The target is a YqcI/YcgG family protein from Pseudobdellovibrionaceae.

Target sequence: MTDETTLTDFEKDISTLVFKENYPCIAALKTLSTGQYRIGMFGTLGVGNHSARLATDLLALRDEQKKTGSLELSYFAVFPDLIDMDEEDFERRMWKELSHLTEVPHIDQSWDPAFSDNPEDKNFCFSLGGTAFFVVGMHEQSSRLSRRIRYPTLVFNVYEQFKELDRRNRYQPMIQANRKRDILFQGDVNPMSEKYNDNWEAIQFSGRNNSADWICPFHKGAGK

Starting binder: MTEEERKFLRQEMYDKYKEIFDLGISKHDRNKLVTIVFLDFEFSLPLFNANDESQEILKELRQ

The two are predicted to dock like this:
């Protein structure tokens, strides 16, 4: 019952945000314009009490991307039960949620071989089911306007989509266009993306402006 | 890409944007339609700087 209302609210919220002039994520424009996304409604971010369902959905996303070869397929994991969190709390809760996914029993928890599974490595990127995901954290108190949405949301993008764009020489032009859009949308470039794009993926996930001495809060579960 | 090719593609994009602006629809709906046109250029034409051209065309069409 409440999930239907919050789903409708989220769909309106994300469309309103993404179709604003100069929205700085061209991939998101394509995702929404083509309908190549799925939405899951969960509880409170960081609790992990729905992690089995989320993990199952992420493996299905991986399978769909592999089957179709999509370059714009995304999963919106929406956590509507607690909204009031600042950027530090959101970042902590986001990484706890990602950590819980690695603790789900009887699910493919293999890591993408292109990335380290050690969060102390800059080549670390969250992986499940043999594939890395680039995660975009969105929440109401984000300092990045492009990530500011009522319900805390994790947007999962199968990393292979960016590798394929790169093979087609489309990735760097897209990143440059995103930066130009961000100047108009926010008033400056995203400093995490500008400094760390494709060199340190994890520091970028929450949208928080992190320093170079940032320590990834991720904890890989023992149940692998 | 030659300058002649760029001018041709820019004019094609401008004409499509102007057609949308001339519909007189809400700003939100206009932005959605303009976005669809932009994405077609962006993903189909790797040598054409669709983002830069789009931003210039939008400045020309806005009041």

All structures and binding effects here are predicted from modelled interfaces, not measured.

## Trial 1: L39M/D52E

Binder L39, in helix 2, rests against target L29 and K30, while D52, in helix 3, forms a salt bridge with target K180. Is the predicted effect of L39M/D52E on affinity positive, negative, or null?

Result: Strongly negative. No reliable binding pose emerges. Both mutations preserve chemical character, so side-chain length or shape may matter. The starting binder remains the parent sequence, the best design so far.

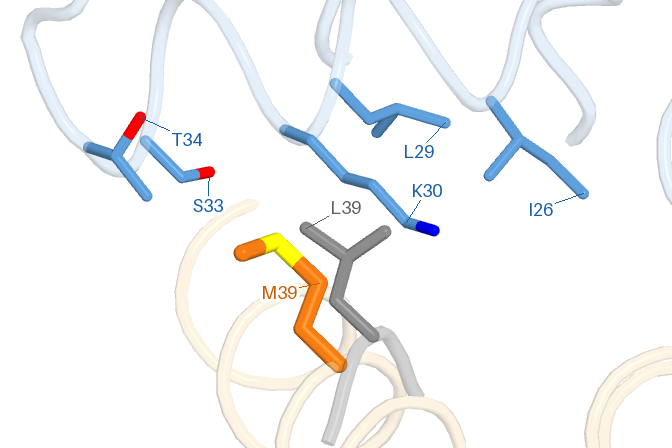
L39M near target I26, L29 and K30, with the old side chain gray, the new one orange and target residues blue. Throughout, dashed lines are the polar contacts of just the one model drawn; some don't hold up in repeat predictions, and the text doesn't count them.

## Trial 2: R62N

In helix 3, binder R62 forms a salt bridge with target E21. Up, down, or flat: predicted binding after R62N?

Result: Up. N62 hydrogen-bonds to E21, while binder L58 gains contact with E21 and binder F38 with target L29. The shorter side chain may let the helices settle more snugly. R62N joins the parent sequence.

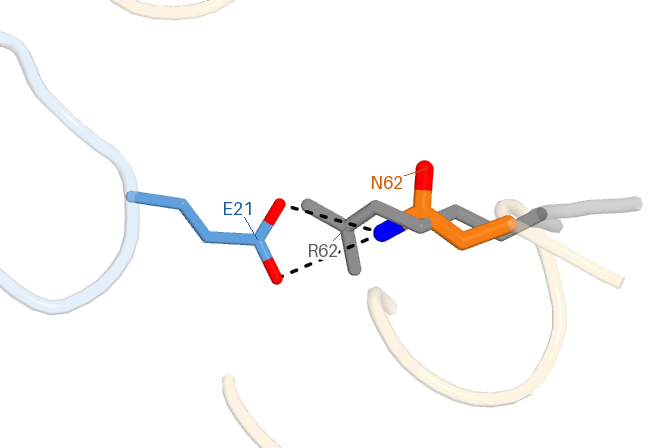
R62N beside target E21.

## Trial 3: N51W/D52W

In helix 3, binder N51 touches target A177 and hydrogen-bonds to R181; its neighbour D52 pairs with target K180. Does N51W/D52W affect predicted binding?

Result: It seems to: binding weakens sharply, with no dependable pose. Adjacent tryptophans probably crowd this patch, and they give up the charge pairing with K180.

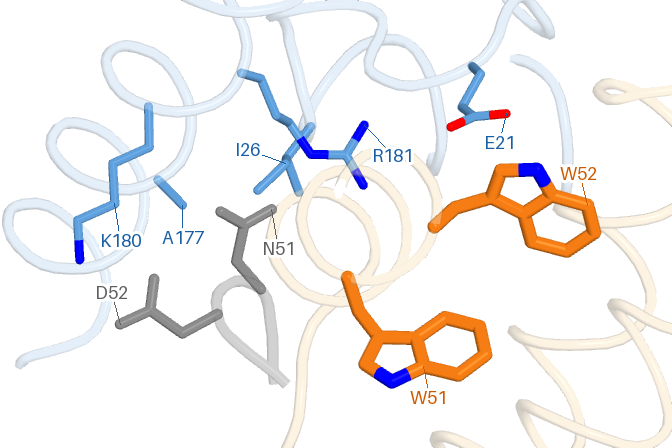
N51W/D52W overlaid on the parent's pose, near target A177, K180 and R181.

## Trial 4: K27H/D52V

Binder K27, in helix 2, has no persistent target contact, whereas D52 pairs with target K180. Is the predicted effect of K27H/D52V positive, negative, or null?

Result: Strongly negative. The binder cannot be placed with confidence. Valine cannot form a salt bridge, a plausible cause, though K27H may contribute.

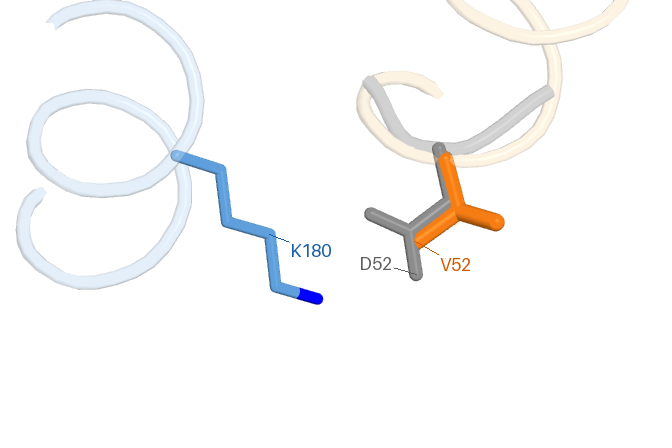
D52V overlaid on the parent's pose, beside target K180.

## Trial 5: R30H/S44A

In helix 2, binder R30 only grazes target E21, and S44 only grazes target R170. Up, down, or flat: predicted binding after R30H/S44A?

Result: Far down, with no convincing pose. Such marginal contacts do not explain the loss.

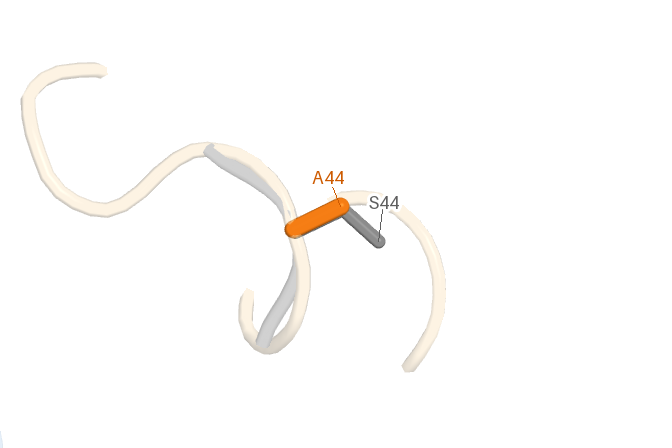
S44A overlaid on the parent's pose, with no target residue close enough to draw.

## Trial 6: H28T

Binder H28, in helix 2, lies against target S15 and F19. Does H28T change predicted binding?

Result: It seems to: binding weakens. T28 makes no lasting target contact, probably because threonine lacks the reach and flat surface of the histidine ring.

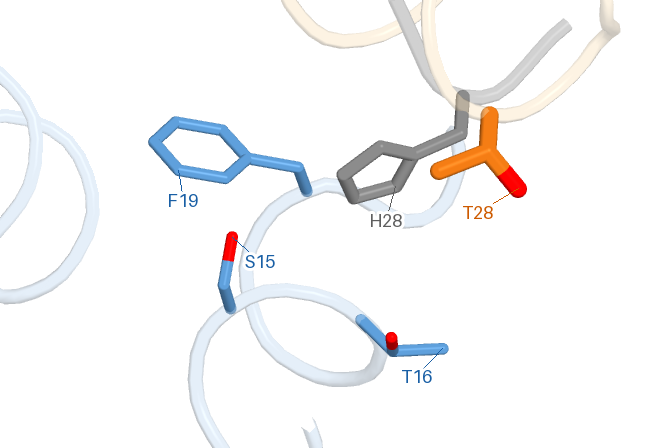
H28T near target S15, T16 and F19.

## Trial 7: T35S

Binder T35, in helix 2, touches target F19 and L29. Is the predicted effect of T35S positive, negative, or null?

Result: About null. S35 keeps F19 but loses L29, suggesting that threonine's methyl group adds little. The parent sequence keeps T35.

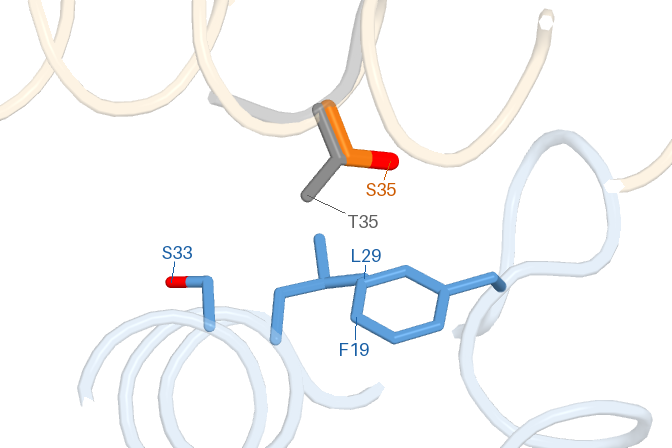
T35S near target F19, L29 and S33.

## Trial 8: L39F/D52N

Binder L39 sits against target L29 and K30, and D52 pairs with target K180. Up, down, or flat: predicted binding after L39F/D52N?

Result: Far down. No trustworthy pose is found. The ring may fit poorly and the neutral amide forfeits the salt bridge, but their effects cannot be separated.

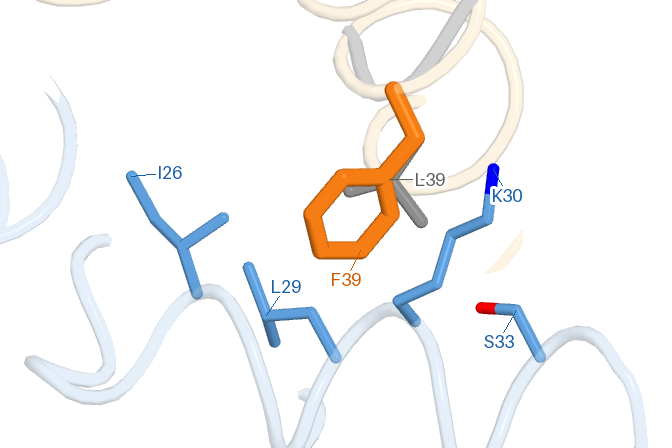
L39F overlaid on the parent's pose, near target I26, L29 and K30.

## Trial 9: E19K/E42F

Binder E19, in helix 1, has no stable target contact; E42, in helix 2, makes a backbone hydrogen bond with target R170. Does E19K/E42F affect predicted binding?

Result: It seems to: binding improves greatly. F42 keeps that bond and nestles against target I26, P173 and M174, a nonpolar patch suited to an aromatic ring. K19 still has no steady contact, so F42 is the likelier cause, though neither is tested alone.

Binder H28 also gains a hydrogen bond to target S15. Binder F38 leaves target L29, F43 loses a backbone bond to target R170, and D52 lies less snugly against target K180 while keeping the salt bridge. Both mutations join the parent sequence.

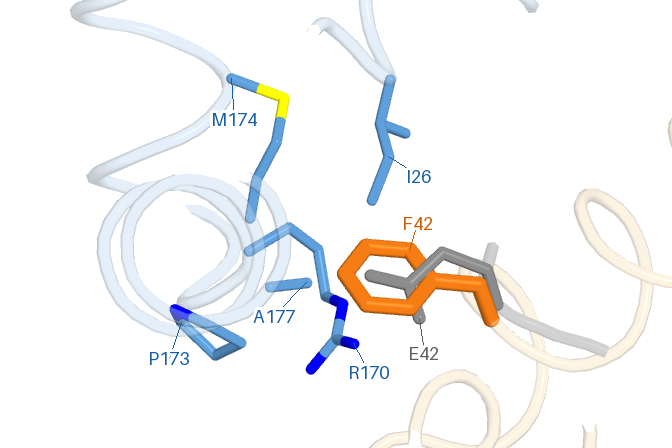
E42F near target I26, R170, P173 and M174.

## Trial 10: P46Q/Q55W

Binder P46, in a loop, brushes target R170, and Q55, in helix 3, hydrogen-bonds to target N22. Is the predicted effect of P46Q/Q55W positive, negative, or null?

Result: Strongly negative. Q46 still only brushes R170. W55 trades the hydrogen bond for packing against target N22 and L184, and binder F42 loses target I26. Tryptophan's bulk or a loop loosened without proline may shift the binder.

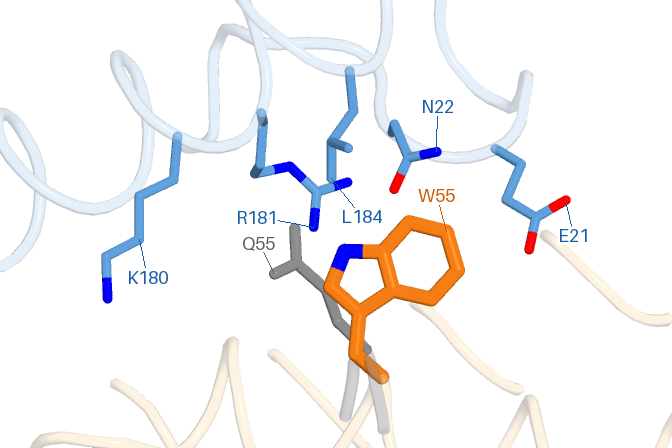
Q55W near target N22, R181 and L184.

## Trial 11: L39Y

Binder L39 contacts target L29 and K30. Up, down, or flat: predicted binding after L39Y?

Result: Far down. Y39 keeps K30, swaps L29 for target I26 and hydrogen-bonds to target E72. Binder F43 moves from target K30 to L165, F42 gains packing with target R170, and Q55 loses its bond to target N22. Leucine's shape appears to seat the helix better, and a new hydrogen bond does not compensate.

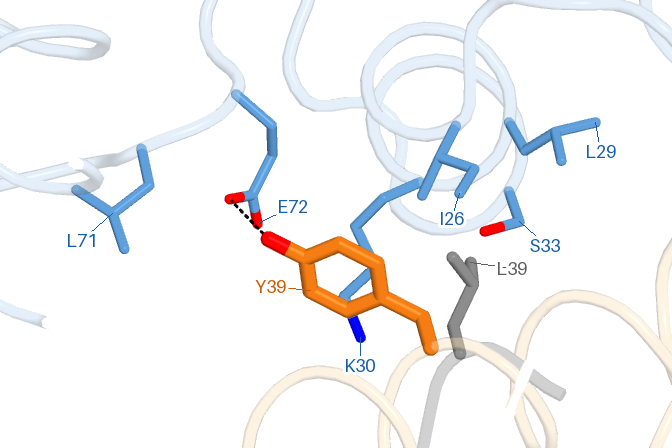
L39Y near target I26, L29, K30 and E72.

## Trial 12: T35N/F38W

In helix 2, binder T35 touches target F19 and L29, and F38 lies against target I26 and R181. Does T35N/F38W alter predicted binding?

Result: It seems to: binding weakens. N35 loses F19, while W38 keeps phenylalanine's partners. Binder F42 shifts from target I26 toward R170, and H28 loses packing with target S15 but bonds to its backbone. The lost packing may outweigh a new salt bridge between binder K27 and target E21.

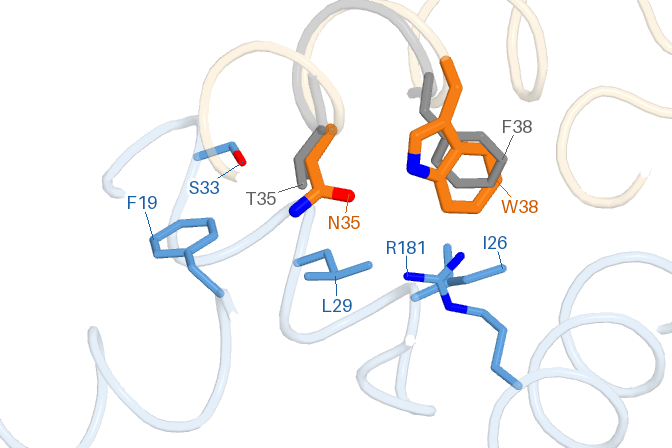
T35N/F38W near target F19, I26, L29 and R181.

## Trial 13: N31D

Binder N31, in helix 2, hydrogen-bonds to the backbone of target F19. Is the predicted effect of N31D positive, negative, or null?

Result: Negative. Aspartate lacks the amide's hydrogen-bond donor and puts a negative charge near target E21, so a lost bond and repulsion probably both count.

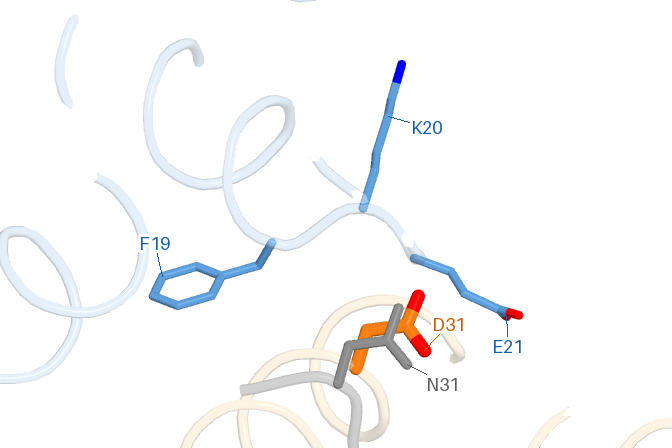
N31D near target F19, K20 and E21.

## Trial 14: T35L/L39Y

Binder T35 meets target F19 and L29; a helical turn away, L39 meets target L29 and K30. Up, down, or flat: predicted binding after T35L/L39Y?

Result: Far down. L35 keeps threonine's partners, but Y39 again swaps target L29 for I26, and binder F43 again moves from target K30 to L165. L39Y alone gives a large predicted loss, and T35L does not rescue it.

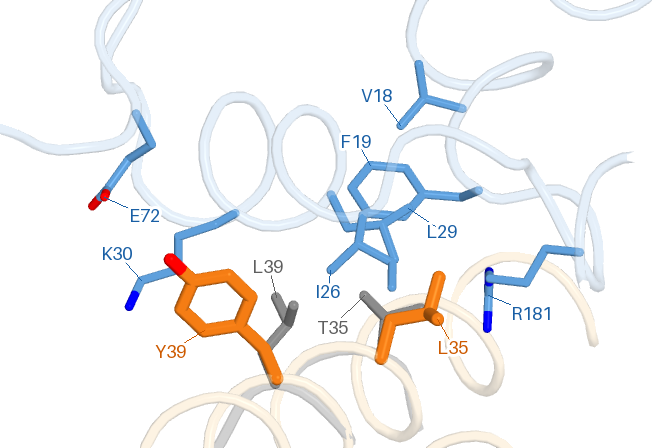
T35L/L39Y near target F19, I26, L29 and K30.

## Trial 15: K32M/N51L

Binder K32, in helix 2, leans on target F19, while N51 touches target A177 and hydrogen-bonds to R181. Does K32M/N51L affect predicted binding?

Result: It seems to: binding weakens sharply. M32 retains F19, and L51 touches target A177, K180 and R181 but cannot hydrogen-bond through its side chain. Binder H28 loses packing with target S15, and Q55 its bond to target N22. The missing bond to R181 is a plausible cause, though K32M may share the blame.

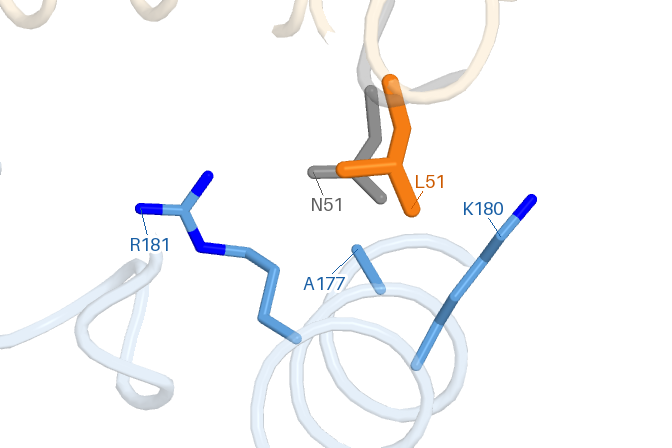
N51L near target A177, K180 and R181.

## Trial 16: Q55S

Binder Q55 hydrogen-bonds to target N22. Is the predicted effect of Q55S positive, negative, or null?

Result: About null. S55 loses that bond and merely skims target L184, so the bond appears dispensable. The parent sequence keeps Q55.

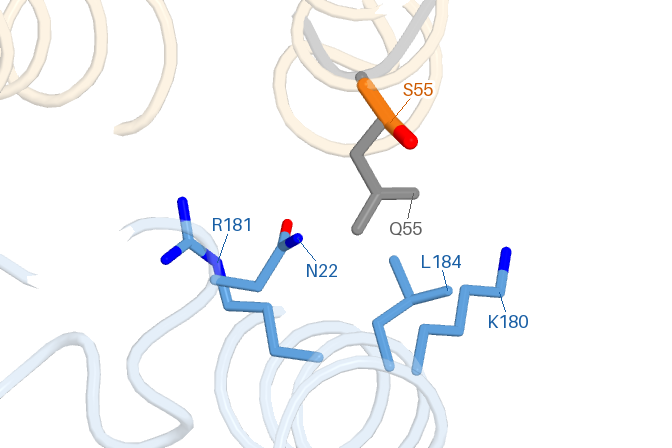
Q55S near target N22 and L184.

## Trial 17: K32I/F42A

Binder K32 rests on target F19, while F42 covers target I26, P173 and M174 and makes a backbone bond with R170. Up, down, or flat: predicted binding after K32I/F42A?

Result: Far down. I32 still touches F19, but A42 holds no consistent target contact. Removing the ring likely leaves the nonpolar patch uncovered, although K32I is not tested separately.

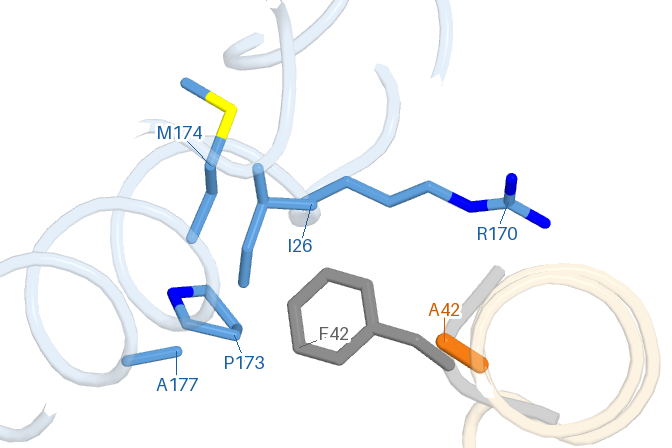
F42A near target I26, R170, P173 and M174.

## What the target wants

The best design, from trial 9, carries E19K/E42F/R62N. It has a confidently modelled interface and is predicted to bind far better than the starting binder.

Final binder: MTEEERKFLRQEMYDKYKKIFDLGISKHDRNKLVTIVFLDFFFSLPLFNANDESQEILKELNQ

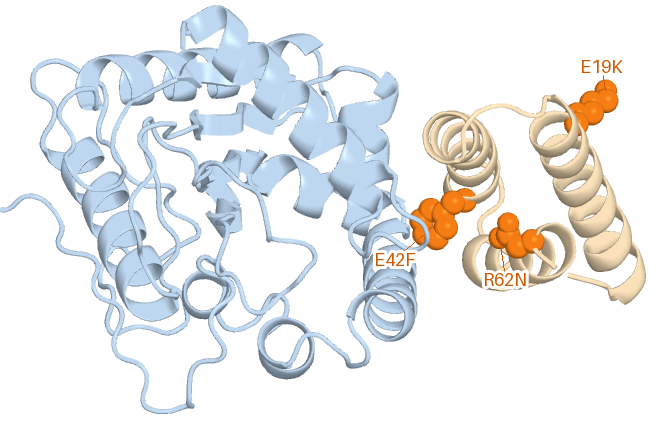
The final complex, with the target pale blue, the binder pale orange and side chains changed from the start as orange spheres.

The predictions favor a hydrophobic face on binder helix 2: an aromatic ring at 42 over target I26, P173 and M174, leucine at 39 against target L29 and K30, and F38 and F43 around target I26. Near target F19, they favor histidine at binder position 28 and a neutral hydrogen-bond donor at 31, with K32 and a small residue at 35 alongside.

On helix 3, the predictions favor asparagine over arginine at 62. They also support keeping N51 for target R181 and D52 for target K180, although these two are only ever changed alongside another mutation. Position 55 tolerates serine.

The predictions argue against tyrosine at binder position 39, threonine at 28 and an acid at 31 and, less certainly, against shrinking F42 or putting hydrophobic residues at 51, 52 and 55.